Target, an addiction module protein from Lysobacter (possibly a single domain of it): MSYFNTLPNAADPHLLTAIIRTAKEECEHATWEELEPVLAEAWEDLRGADEPSWDLVVDEIQQASLATARNEPN

Starting nanobody, numbered sequentially along the chain: QVQLQESGGGLVQAGGSLRLSCAASGSTDRIIYMGWYRQAPGKEREQVAGIIGEGIALYADSVKGRFTISRDNDTVYLQMNSLKPEDTAVYYCAAYILRGGGSGGPYKYWGQGTQVTVSS

In silico complex, binder last:
């Protein structure tokens, strides 16, 4: 077993869910490039100071926002 | 051009209630987020509550259970119950807007603020 004991500053699951749902809805009408800056500013305003910054979550959020449309299981 | 107009502030006794409103007007394309912030004298502005999209509300720990944010189209409301003197501040509305086309303006807009004063 190999891991680094880092103090976890996990994202607020309510905020994460809110951002992903909003991104899924808005990507029907806008590109990710148009949407990302707006979501980033909202994330930085709403997260706790000890929670991950946008740079640390953006790839996960982008993938989750597209998963239902493109990568259904099977 | 977007303007945010707050209303509903005032003086209230501890334990009382107020309802703040903030209406967005102007060239609003898509409002992604609306929220409330507050700033007391000598303190930094802090987040109070926000709605992302049209449905998911988020609250600062200090107001959970007492404040309720809601949104109806381009208007956001903050119902403030069980008010305490510590809630005294100027309350600001903010909106984050997804711009279309080549408009290129800022994403974030602020209202002018409305004073809430809670007396003991």
């Amino acid at each position: 077993m190999s891991y680094f004991n880092t103090l976890p500053n996990a994202a607020d699951p309510h905020l994460l869910t809110a951002i992903i749902r909003t991104a899924k809805e808005e990507c029907e009408h806008a590109t990710w490039e148009e949407l990302e800056p707006v979501l980033a500013e909202a994330w930085e305003d709403l997260r706790g100071a000890d929670e991950p910054s946008w740079d640390l979550v953006v790839d996960e959020i982008q993938q989750a926002s597209l998963a239902t449309a493109r990568n259904e299981p099977n | 051009q977007v303007q945010l107009q707050e209303s509903g502030g005032g003086l209230v006794q501890a334990g009382g209630s107020l309802r703040l409103s903030c209406a967005a007007s102007g060239s609003t394309d898509r409002i992604i987020y609306m929220g409330w912030y507050r700033q007391a004298p000598g303190k930094e502005r802090e987040q109070v509550a926000g709605i992302i999209g049209e449905g998911i509300a988020l609250y600062a720990d200090s107001v959970k259970g007492r404040f309720t944010i809601s949104r109806d189209n381009d208007t956001v409301y903050l119902q403030m119950n069980s008010l305490k003197p510590e809630d005294t501040a100027v309350y600001y509305c903010a909106a984050y807007i997804l711009r279309g086309g080549g408009s290129g303006g800022p994403y974030k807009y602020w209202g002018q603020g409305t004073q809430v004063t809670v007396s003991s």

The target site was largely helical, with nonpolar residues such as Leu15, Ala18, Leu35, Val38 and Leu46 lying among the acidic Glu26, Glu34, Glu41 and Asp45. The nanobody engaged it through all three CDR loops and framework residues Tyr37 and Gln47. All structures and binding effects described here were computed, and none was measured.

The I56V variant was predicted to bind the target about as well as the starting design. In CDR2, Ile56 had rested against target Ala18 and Arg21, whereas the shorter valine reached only Ala18. The Arg21 contact therefore appeared to contribute little, and isoleucine was retained.

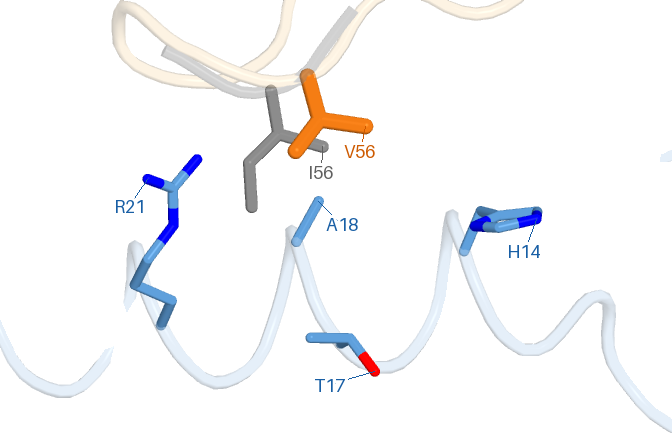
I56V near target Ala18 and Arg21, with the old side chain in gray, the new one in orange and target residues in blue. Only one of the repeated predictions is pictured each time, with dashes for its possible hydrogen bonds; the text follows the consensus of the predictions, so the two can differ.

Against the starting design, Y33A/G53I tied on predicted affinity and was not kept. Removing the CDR1 tyrosine cost its contact with target Leu46, and binder Tyr37 lost a hydrogen bond to target Asp45. In CDR2, Ile53 packed against target Thr22, which glycine had only grazed, so gains may have offset losses.

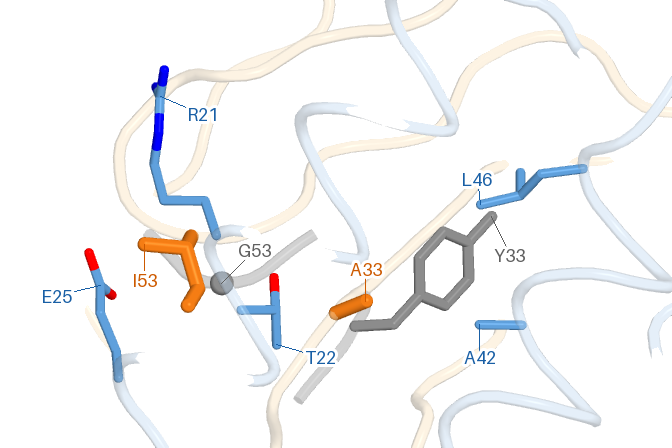
Y33A and G53I with target Thr22, Ala42 and Leu46.

R30L/I32V/Y33P made predicted binding far weaker. These CDR1 positions had supplied a salt bridge to target Glu26 and packing against Glu26, Val38 and Leu46. The variant could not be placed reliably on the target, so the lost charge, the smaller side chain and proline's backbone constraint all remained possible causes.

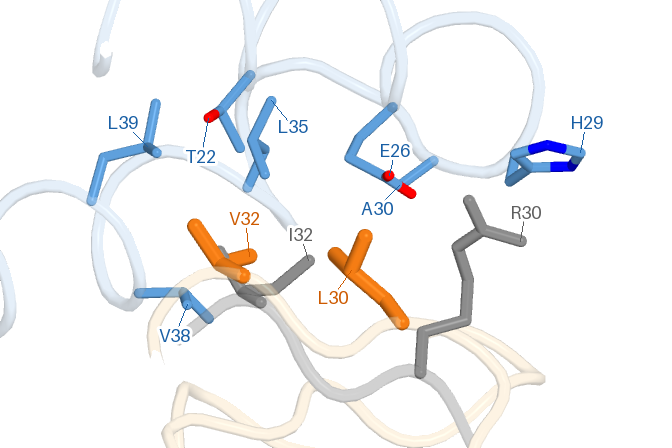
R30L and I32V near target Glu26, His29 and Val38.

I32H also rendered the binder far less potent in the prediction, with no dependable binding arrangement. Because this change stood alone, it suggested that the space beside target Glu26 and Val38 suited a branched aliphatic side chain much better than a flat, polar imidazole.

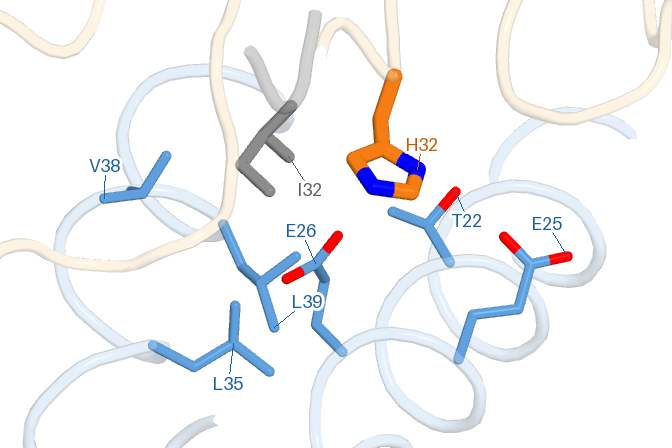
I32H near target Glu26, Leu35 and Val38.

For L98Y, the prediction was tighter binding, and it became the best design so far. In CDR3, Leu98 had packed against target Ala30, Glu34 and Leu35. Tyrosine kept Ala30 and Leu35, extended to Val38 and Glu26, and hydrogen-bonded to Glu26. A ring bearing a hydroxyl plausibly suited this nonpolar patch with an acidic edge.

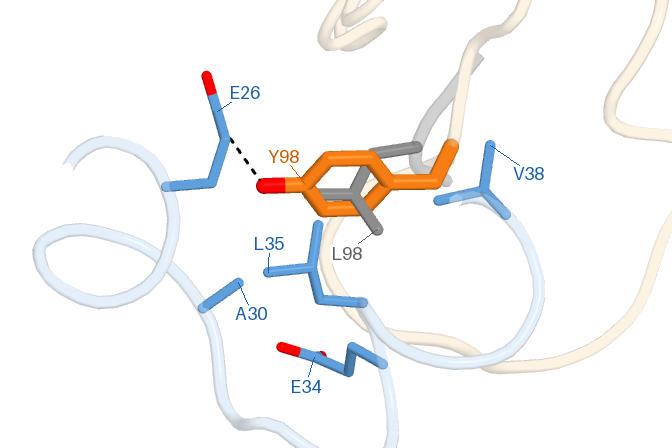
L98Y with target Glu26, Ala30, Leu35 and Val38.

Against the L98Y design, I56Y/L58K won on predicted affinity by a large margin and was carried forward. Ile56 had touched target His14, Ala18 and Arg21; tyrosine covered Asp12, His14, Leu15, Ala18 and Leu46 and hydrogen-bonded to Asp12. Its CDR2 neighbor Lys58 exchanged leucine's His14 contact for packing on target Leu46 and hydrogen bonds to the backbone of target Asp45 and Arg47. These additions apparently outweighed the loss of binder Arg30's salt bridge, although neither change was tested alone.

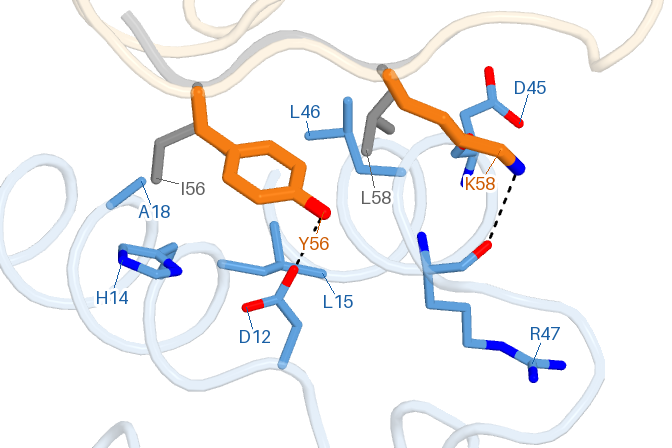
I56Y and L58K with target Asp12, Leu15, Asp45, Leu46 and Arg47, the old binder laid onto the new pose.

Y56W/P106R made the binder far weaker in the prediction than the best design so far. Tryptophan preserved most of the tyrosine's packing but lost target Asp12, including the hydrogen bond. In CDR3, Pro106 had lain against target Pro37 and Val38, while arginine found no stable partner. Either loss could have been responsible.

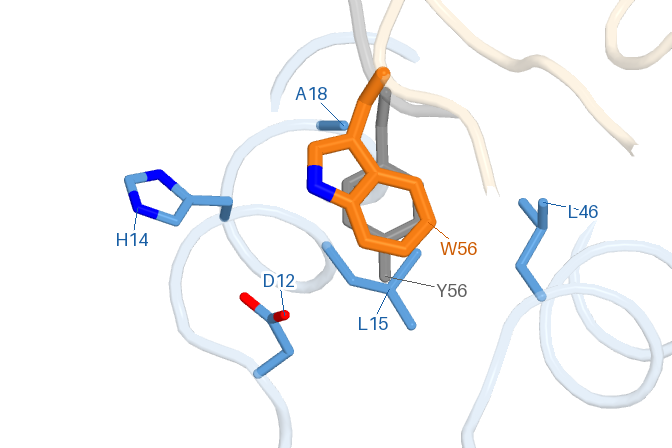
Y56W with target Asp12, His14, Leu15, Ala18 and Leu46.

G50P/I51E/Y98S was expected to render the binder less potent than the best design so far. Serine barely reached the target, giving up the tyrosine's hydrogen bond to Glu26 and its broad packing. In CDR2, Pro50 gained contact with target Asp45 and Leu46, and position 51 remained peripheral. Loss of the ring was a plausible cause, though it was not isolated.

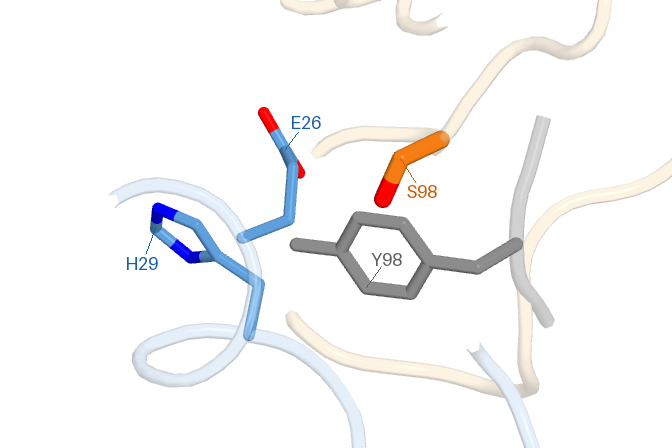
Y98S with target Glu26 and His29, the old binder laid onto the new pose.

For G55D, predicted binding was essentially unchanged, and the change was not adopted. The CDR2 glycine had made no lasting contact, whereas aspartate formed a salt bridge with target Arg21. Such a pair at the edge of a site may barely repay the cost of displacing water from both charges.

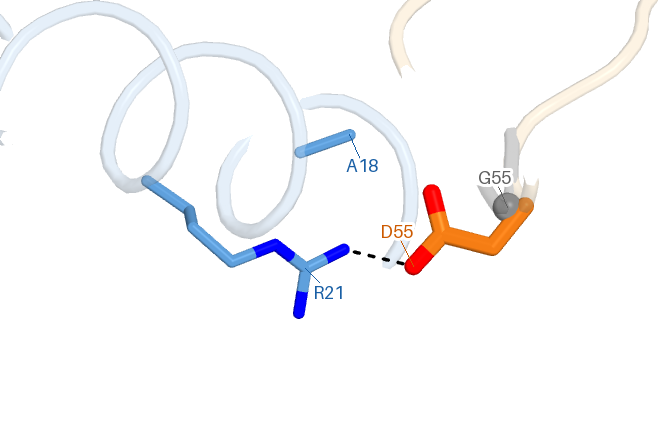
G55D with target Ala18 and Arg21.

Against the best design so far, Y56R/G100I/G101T lost heavily on predicted affinity. It yielded no trustworthy complex, so its contacts could not explain the result. The changes removed the CDR2 tyrosine at target Asp12 and Leu15, together with two flexible CDR3 glycines, of which Gly101 had hydrogen-bonded through its backbone to target Glu34.

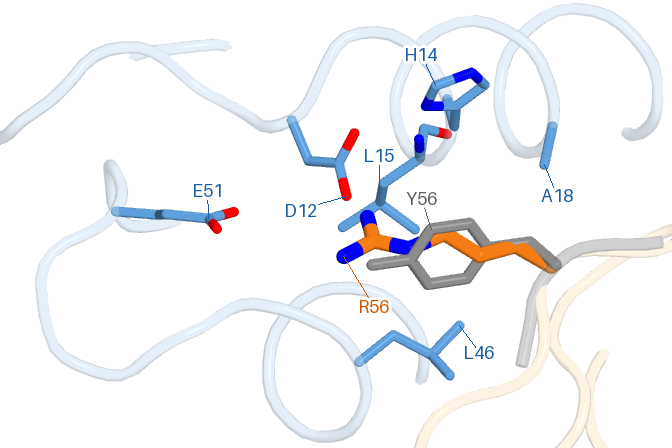
Y56R near target Asp12, His14, Leu15 and Leu46, the variant laid onto the earlier design's pose.

I52L/R99Y left predicted binding about the same and was set aside. In CDR2, leucine kept isoleucine's contact with target Leu46 and traded Thr22 for Ala18 and Ile19, consistent with a surface that accepted either aliphatic shape. CDR3 position 99 only brushed target Glu34 as either arginine or tyrosine.

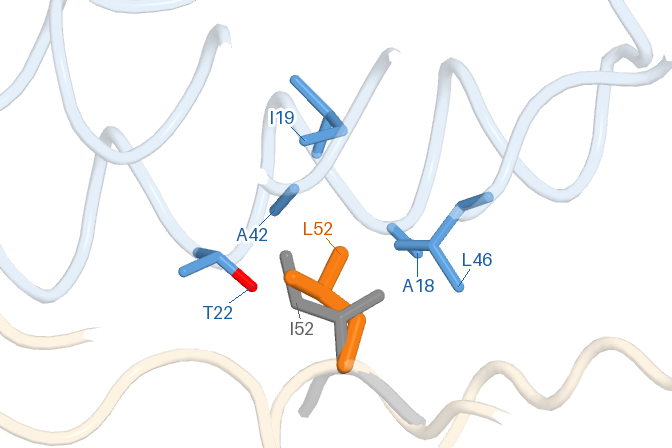
I52L with target Ala18, Ile19, Thr22 and Leu46.

I52L/Y56G rendered the binder far less potent in the prediction. Leu52 packed as in the preceding variant, but glycine forfeited the tyrosine's hydrogen bond and nearly all its packing. Binder Lys58 formed a salt bridge with target Asp12 while losing its bond to the Arg47 backbone. Since I52L had just been tolerated, the missing tyrosine was the likelier cause.

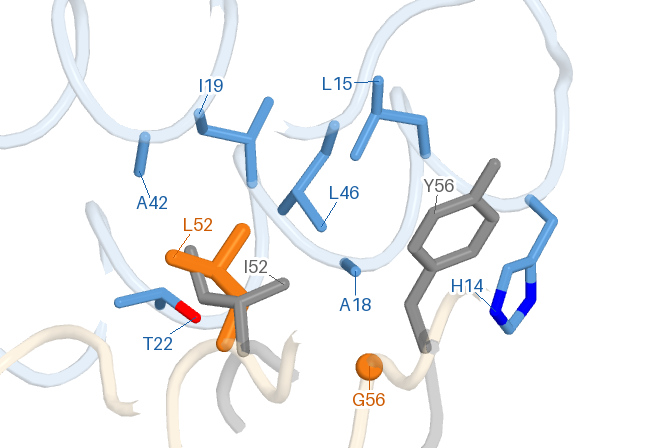
I52L and Y56G with target His14, Leu15, Ala18, Ile19 and Leu46.

For Y96T/G105S, both in CDR3, the prediction was weaker binding. Tyr96 had packed against target Glu41 and Asp45 and hydrogen-bonded to Asp45; the short threonine touched only Val38. Ser105 made no steady contact where glycine had grazed target Pro37. Binder Tyr98, Gly101 and Lys108 also lost polar interactions, suggesting a wider disturbance of the loop.

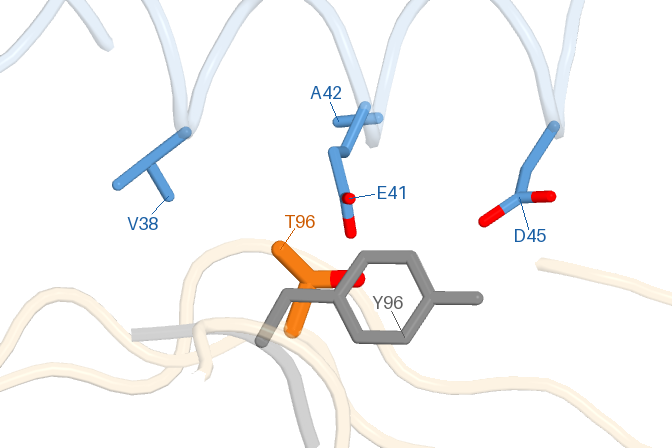
Y96T with target Val38, Glu41 and Asp45.

Against the best design so far, G50D/G101L/P106L lost badly on predicted affinity. Leu101 lacked glycine's backbone hydrogen bond to target Glu34, and Leu106 touched target Val38 and Glu41 instead of Pro37 and Val38. Asp50 placed a charge against target Leu46, while binder Tyr37 and Gln47 lost hydrogen bonds to target Asp45. Both a reshaped CDR3 and a poorly accommodated carboxylate may have contributed.

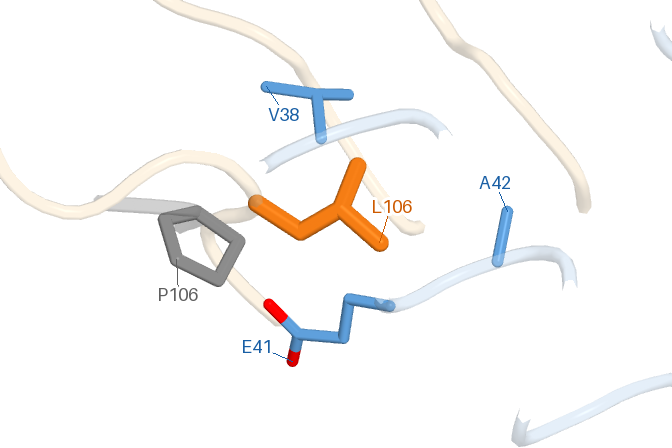
P106L with target Val38, Glu41 and Ala42, the old binder laid onto the new pose.

I32L/Y98E made predicted binding far weaker. Leu32 preserved isoleucine's contacts with target Thr22, Glu26 and Val38. Glu98, however, lost the tyrosine's hydrogen bond and part of its packing, and brought a negative charge close to target Glu26 and Glu34. Repulsion was a likely explanation, although a cost from I32L could not be excluded.

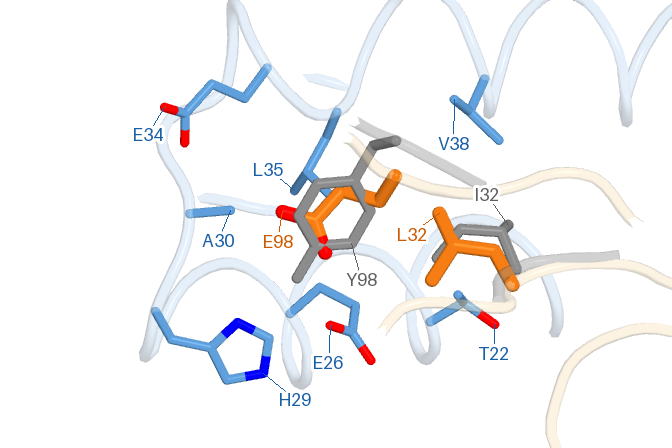
I32L and Y98E with target Thr22, Glu26, Glu34, Leu35 and Val38.

I52L/Y96K/G100I was predicted to render the binder more potent, and it became the best design so far. Lys96 replaced the tyrosine's packing and hydrogen bond with salt bridges to both target Glu41 and Asp45. Ile100 reached target His29, whereas glycine had only skimmed Glu34, and Leu52 again covered target Ala18, Ile19 and Leu46. Charge complementarity offered a reasonable explanation, but the gain could be assigned only to the combination.

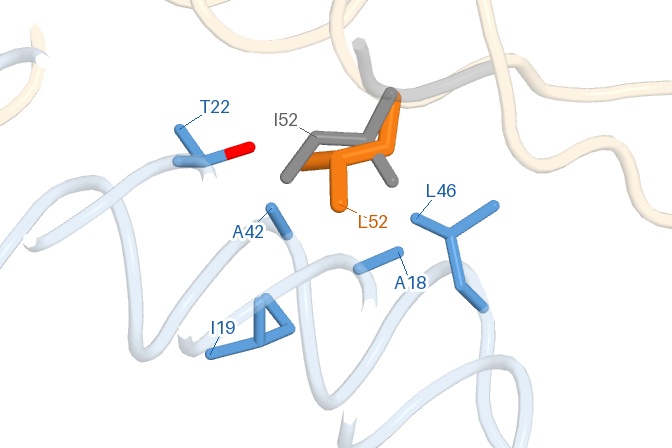
I52L with target Ala18, Ile19, Thr22 and Leu46.

For G104S/P106E, predicted binding was weaker than for this new design. Pro106 had packed against target Pro37, Val38 and Glu41, and Gly104 had lightly touched target Glu34; neither replacement held a contact. Glutamate was probably a poor match for a nonpolar patch flanked by acids, and both changes could have altered the CDR3 conformation.

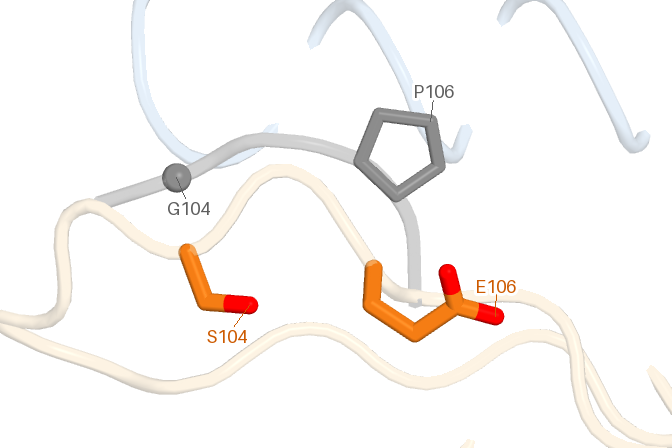
G104S and P106E, the old binder laid onto the new pose, with no target residue close enough to be drawn.

Against the best design so far, I32L/L52Y/Y56L lost by a wide margin on predicted affinity. No credible binding geometry emerged, leaving the cause unresolved. The changes altered the side chain against target Leu35 and Val38, introduced a bulky ring beside Ala18 and Ile19, and removed the hydroxyl that had bonded to Asp12.

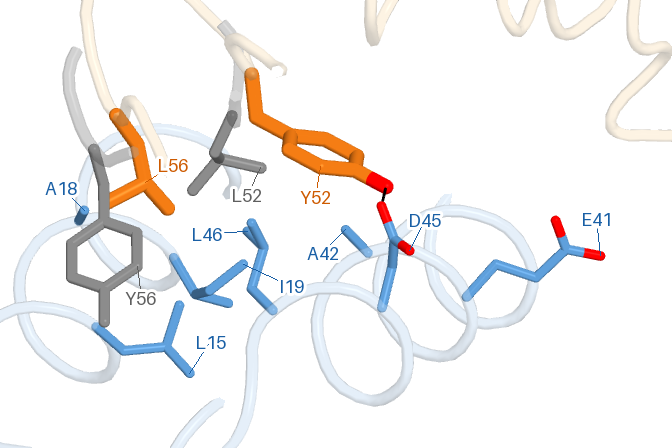
L52Y and Y56L near target Leu15, Ala18, Ile19 and Leu46.

The best design overall carried I52L/I56Y/L58K/Y96K/L98Y/G100I. It was predicted to bind far better than the starting nanobody, and its interface was modelled with confidence.

Final sequence: QVQLQESGGGLVQAGGSLRLSCAASGSTDRIIYMGWYRQAPGKEREQVAGILGEGYAKYADSVKGRFTISRDNDTVYLQMNSLKPEDTAVYYCAAKIYRIGGSGGPYKYWGQGTQVTVSS

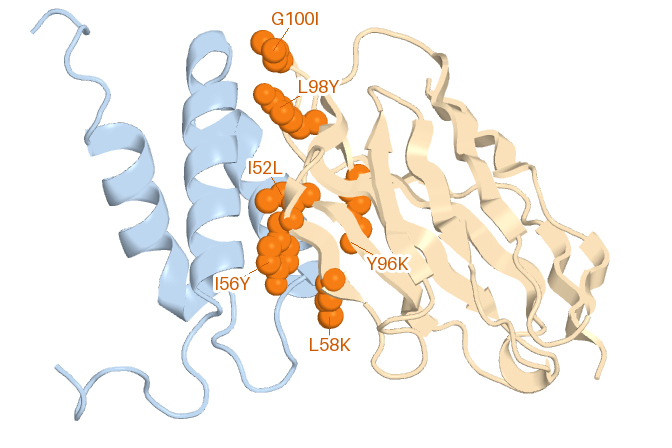
The final complex, with the target in pale blue, the binder in pale orange and side chains that differ from the start as orange spheres.

Overall, the predictions favored tyrosine at binder positions 56 and 98, each covering nonpolar surface while hydrogen-bonding to an acid, target Asp12 and Glu26 respectively. They favored aliphatic packing from binder Ile32 near target Val38, and from leucine or isoleucine at position 52 near target Leu46. Lysine appeared in improved combinations at position 58, facing the target backbone at Asp45 and Arg47, and at position 96, between target Glu41 and Asp45. In CDR3, the favored designs retained Gly101 for its backbone bond to target Glu34 and Pro106 against target Pro37 and Val38.

The predictions argued against histidine at binder position 32. With less certainty, because the changes came in groups, they also disfavored replacing either key tyrosine or Pro106, shortening the side chain at 96 to threonine, and introducing acidic residues at 50, 98 or 106. An added peripheral salt bridge to target Arg21 brought no clear predicted benefit.